# Fitting a minibinder to a transposon integrase

A tyrosine on a helix, with other aromatic rings for neighbours, marked our site on the target: the integrase catalytic domain of the retrovirus-related Pol polyprotein from Drosophila melanogaster transposon 412.

Here was the target: ITETPEHAFDRVVVDTIGPLPKSENGNEYAVTLICDLTKYLVAIPIANKSAKTVAKAIFESFILKYGPMKTFITDMGTEYKNSIITDLCKYLKIKNITSTAHHHQTVGVVERSHRTLNEYIRSYISTDKTDWDVWLQYFVYCFNTTQSMVHNYCPYELVFGRT

And here was the starting minibinder, 76 residues long: MDKKSKLAVRQFVRLFKRLGRNEELFKEIVDTGEYKDPDGEVSDYMIRHAFRYLKKNLGIKNSQELLDLVLKTIAQ

However plausible they seem, the structures and binding effects that follow were all computed, not measured. Each mutant was compared with its parent, the best design up to that point.

## Mutant 1

Versus the starting design, the mutant with p.Arg10Gln, p.Arg14Asn and p.Asp39His was predicted to be a far stronger binder. The start could not be placed reliably on the target. Now, on binder helix 1, Gln10 met target Cys142, and Asn14 hydrogen-bonded to target Thr145 and Thr146. In a binder loop, His39 lay against target Tyr156 and Phe160. No single mutation could take the credit, and all three went forward.

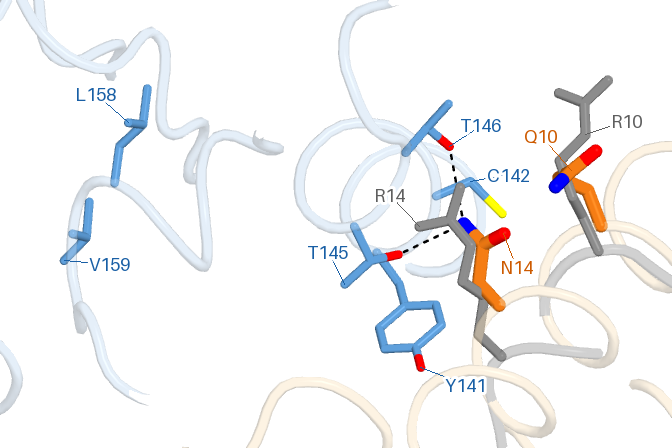
The mutations p.Arg10Gln and p.Arg14Asn, old side chains gray and new ones orange, with target Tyr141, Cys142, Thr145 and Thr146 in blue. Dashes in these pictures mark polar contacts in a single prediction; the discussion ignores those that don't recur across predictions.

## Mutant 2

With p.Lys3Ser, recognition of the target was expected to improve. The helix 1 lysine had only grazed target Ser123, whereas serine settled against target Tyr124 and made a backbone hydrogen bond to it. A compact residue perhaps fitted more easily beside that ring. Ser3 was kept.

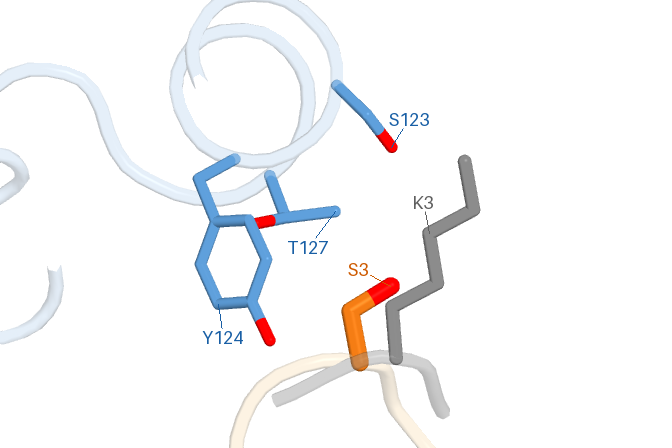
Here is p.Lys3Ser beside target Ser123, Tyr124 and Thr127.

## Mutant 3

It seemed that p.Gln10Leu, p.Arg18Lys and p.His39Asp left predicted affinity far lower. In the parent, these binder positions had touched target Cys142, Tyr141, Thr145, Tyr156 and Phe160. The mutant had no trustworthy placement, so there were no new contacts to compare, and the blame could not be divided. The parent stayed.

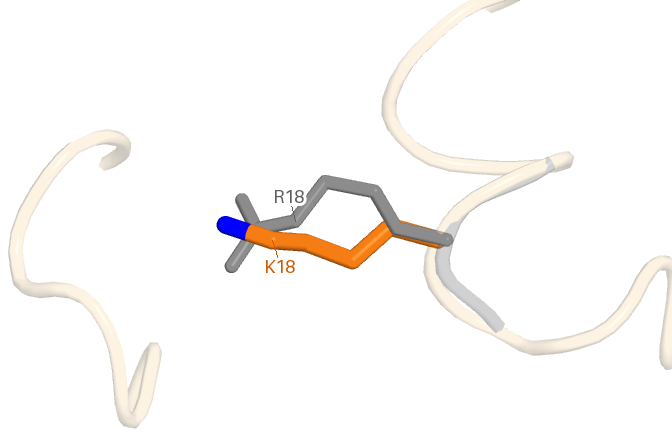
The mutation p.Arg18Lys, with the old binder laid onto the new pose and no target residue close enough to draw.

## Mutant 4

With p.Asn14Arg, p.His39Asp and p.His49Asn, computed affinity sank far below the parent's. Binder Arg14 still hydrogen-bonded to target Thr145, and binder Asp39 even gained a salt bridge to target Arg162. On binder helix 3, Asn49 kept the hydrogen bond to target Tyr138 but lost histidine's packing against that ring and target Trp135. Removing the histidine rings may have hurt, though neither change was isolated here. All three were dropped.

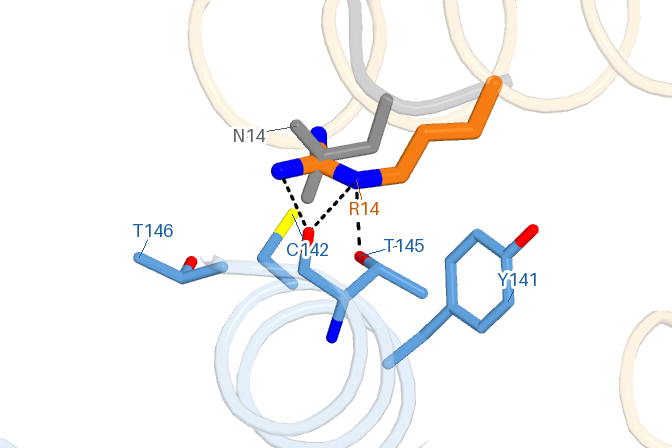
Here is p.Asn14Arg among target Tyr141, Cys142, Thr145 and Thr146.

## Mutant 5

Relative to the parent, p.Glu41Ile made the modelled interaction far weaker. This binder loop position still touched target Tyr141 and Tyr156, but lost its packing and hydrogen bond with target Tyr40. The position apparently needed a longer side chain with a polar tip, so Glu41 remained.

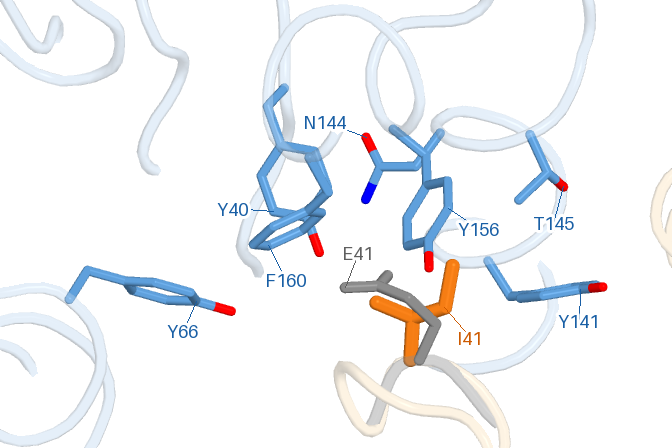
The mutation p.Glu41Ile amid target Tyr40, Tyr66, Tyr141 and Tyr156.

## Mutant 6

In predicted binding, p.Val70Ile made the design slightly inferior to the parent. Neither side chain, out on binder helix 4, had lasting contact with the target. Contacts gained elsewhere did not explain the small decline, and valine stayed.

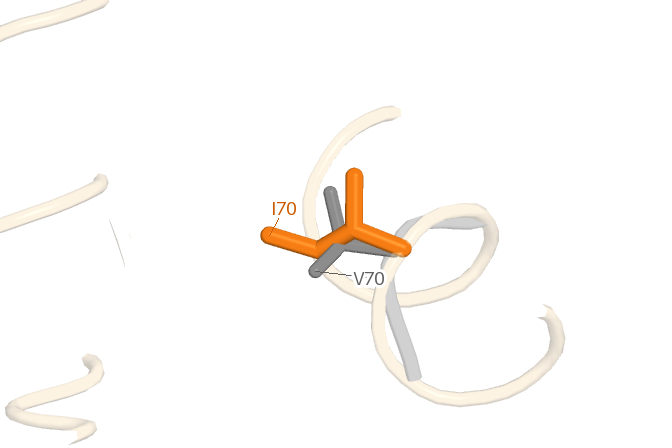
Here is p.Val70Ile, with no target residue near enough to draw.

## Mutant 7

Versus the parent, the p.His39Leu mutant was predicted to be much the weaker binder. Histidine had rested against target Tyr156 and Phe160, while leucine merely brushed target Tyr40, Lys65 and Tyr66. Binder Arg18 also let go of target Tyr141. A flat, largely neutral ring presumably suited that aromatic pair, and His39 was retained.

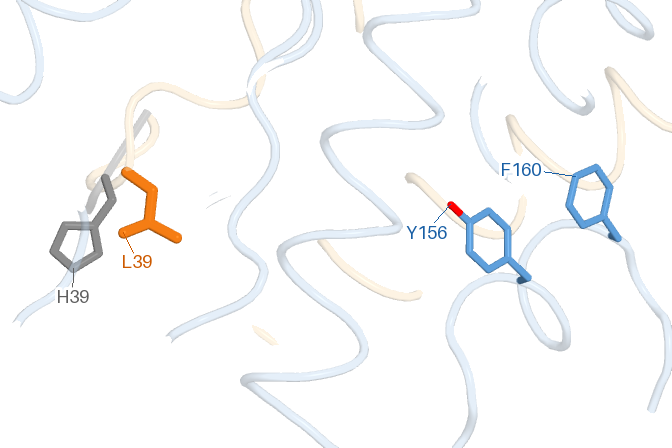
The mutation p.His39Leu beside target Tyr156 and Phe160.

## Mutant 8

With p.Ser3Pro, recognition was expected to continue essentially unaltered. Proline lost the backbone hydrogen bond to target Tyr124 but still leaned on that residue, suggesting that a compact fit mattered more than the bond. The parent kept serine.

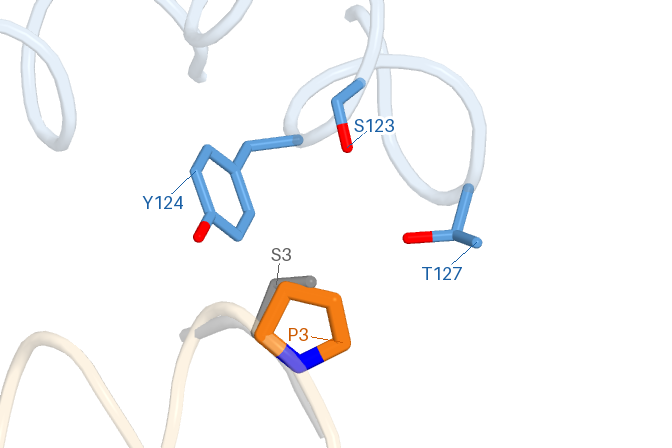
Here is p.Ser3Pro near target Ser123, Tyr124 and Thr127.

## Mutant 9

It seemed that p.Gln10Leu, on its own, left computed affinity lower. Both side chains touched target Cys142, so the contacts offered no clear explanation, though glutamine's polar amide may have suited the surroundings better. Gln10 stayed.

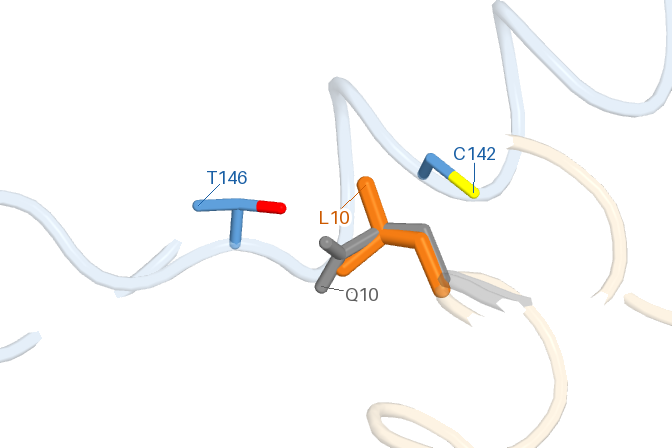
The mutation p.Gln10Leu with target Cys142 and Thr146.

## Mutant 10

The p.Lys4Trp mutant's predicted affinity fell below the parent's. On binder helix 1, lysine had formed salt bridges with target Asp128 and Asp131. Tryptophan gave these up and spread over target Ile125, Thr127 and Lys129, while binder Leu7 lost touch with target Trp135. Bulk, perhaps together with the lost charge, may have been responsible. Lysine remained.

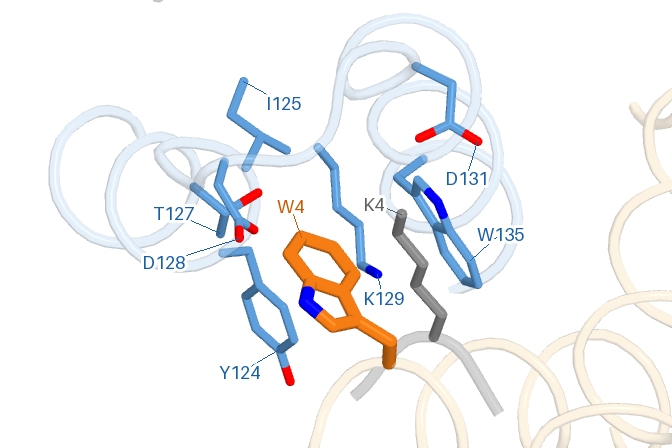
Here is p.Lys4Trp among target Tyr124, Asp128, Lys129, Asp131 and Trp135.

## Mutant 11

In modelled binding, p.Gln11Phe made the design superior to the parent. Both residues reached from binder helix 1 to target Tyr138 and Tyr141, but a phenyl ring probably matched those aromatic surfaces better than an amide did. Binder Glu41 also gained a salt bridge to target Lys65 and a hydrogen bond to target Tyr66. Phe11 went forward.

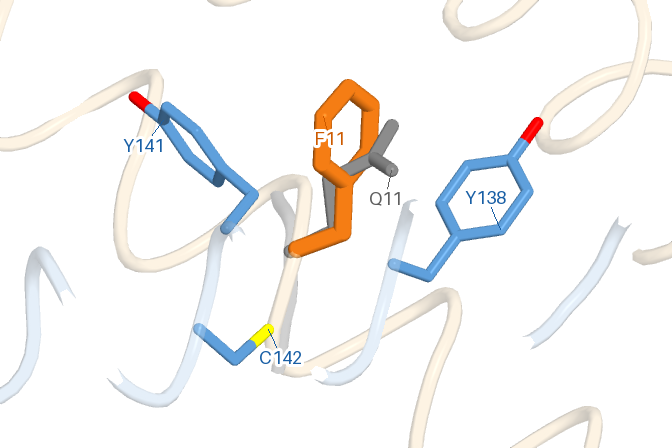
The mutation p.Gln11Phe beside target Tyr138, Tyr141 and Cys142.

## Mutant 12

Versus this new parent, the p.Asn14Arg mutant was predicted to be about as good a binder. Arginine preserved the hydrogen bonds to target Thr145 and Thr146 and added others to the target backbone, with no evident benefit. This hinted that mutant 4 had suffered from its other mutations. Asn14 stayed.

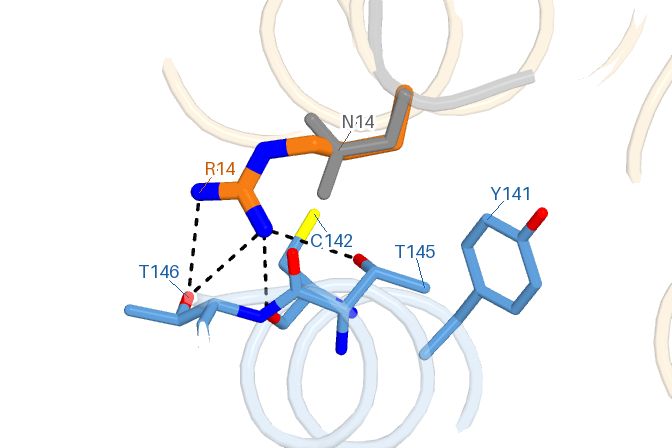
Here is p.Asn14Arg with target Tyr141, Cys142, Thr145 and Thr146.

## Mutant 13

With p.Lys4Asn, p.Arg18Trp and p.Asp37Leu, recognition was expected to remain much the same. Binder Asn4 lost the salt bridges but still touched target Trp135. Binder Trp18 traded a hydrogen bond with target Tyr141 for packing against target Glu157 and Arg162, and Leu37, in the binder loop, made firmer contact with target Tyr156. Gains and losses may have cancelled. None of the three was kept.

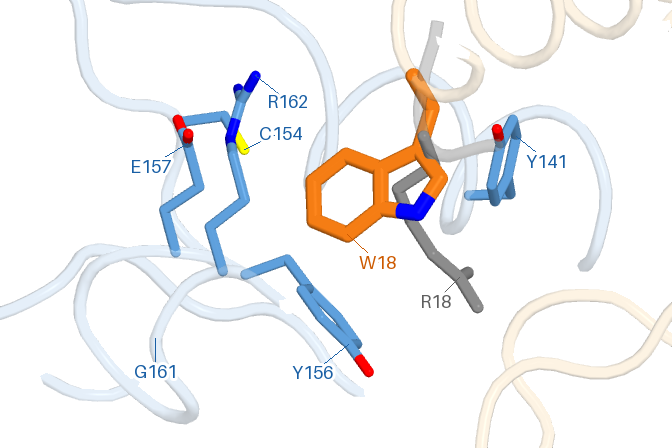
The mutation p.Arg18Trp among target Tyr141, Tyr156, Glu157 and Arg162.

## Mutant 14

It seemed that p.Glu41Tyr left predicted affinity about where it was. Tyrosine gave up glutamate's polar links to target Tyr40, Lys65 and Tyr66, but hydrogen-bonded to target Asn144 and the backbone of target Val140. Unlike isoleucine, it offered a polar tip, which probably compensated. The parent stood.

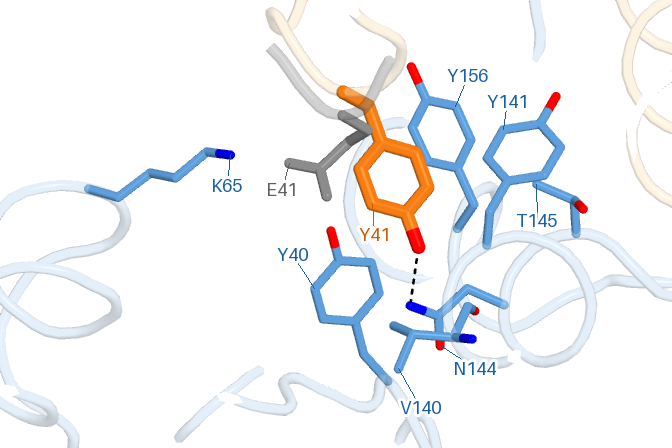
Here is p.Glu41Tyr amid target Tyr40, Lys65, Val140, Tyr141 and Asn144.

## What the target wanted

The best design was mutant 11, carrying p.Lys3Ser, p.Arg10Gln, p.Gln11Phe, p.Arg14Asn and p.Asp39His, and it was predicted to bind far better than the start.

Its sequence was: MDSKSKLAVQFFVNLFKRLGRNEELFKEIVDTGEYKDPHGEVSDYMIRHAFRYLKKNLGIKNSQELLDLVLKTIAQ

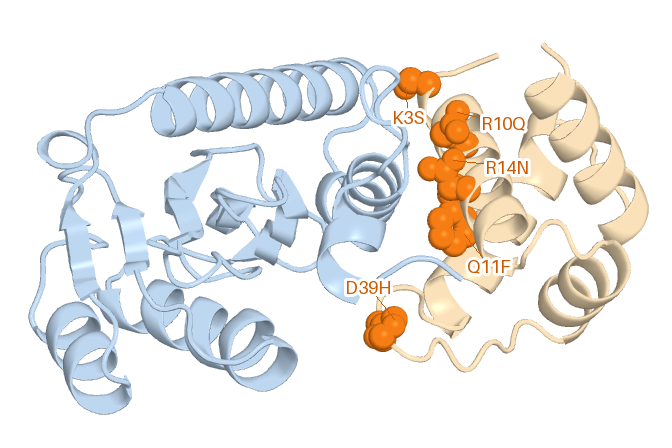
The whole final complex, target pale blue and binder pale orange, with side chains that differ from the start as orange spheres.

The predictions favored meeting the target's rings with rings: binder Phe11 against target Tyr138 and Tyr141, and binder His39 against target Tyr156 and Phe160. Binder Leu7, Met46, His49 and Tyr53 covered the patch around target Trp135 and Tyr138, though none was tested alone.

Elsewhere on the binder, they favored a compact residue at position 3, glutamine over leucine at 10, and hydrogen-bonding side chains at 14 (asparagine or arginine) and 41 (glutamate or tyrosine). Lys4 and Arg18 added polar contacts but could be replaced in one combination. The predictions argued most strongly against leucine at 39, isoleucine at 41 and the combinations containing Asp39, and more moderately against bulky tryptophan at 4.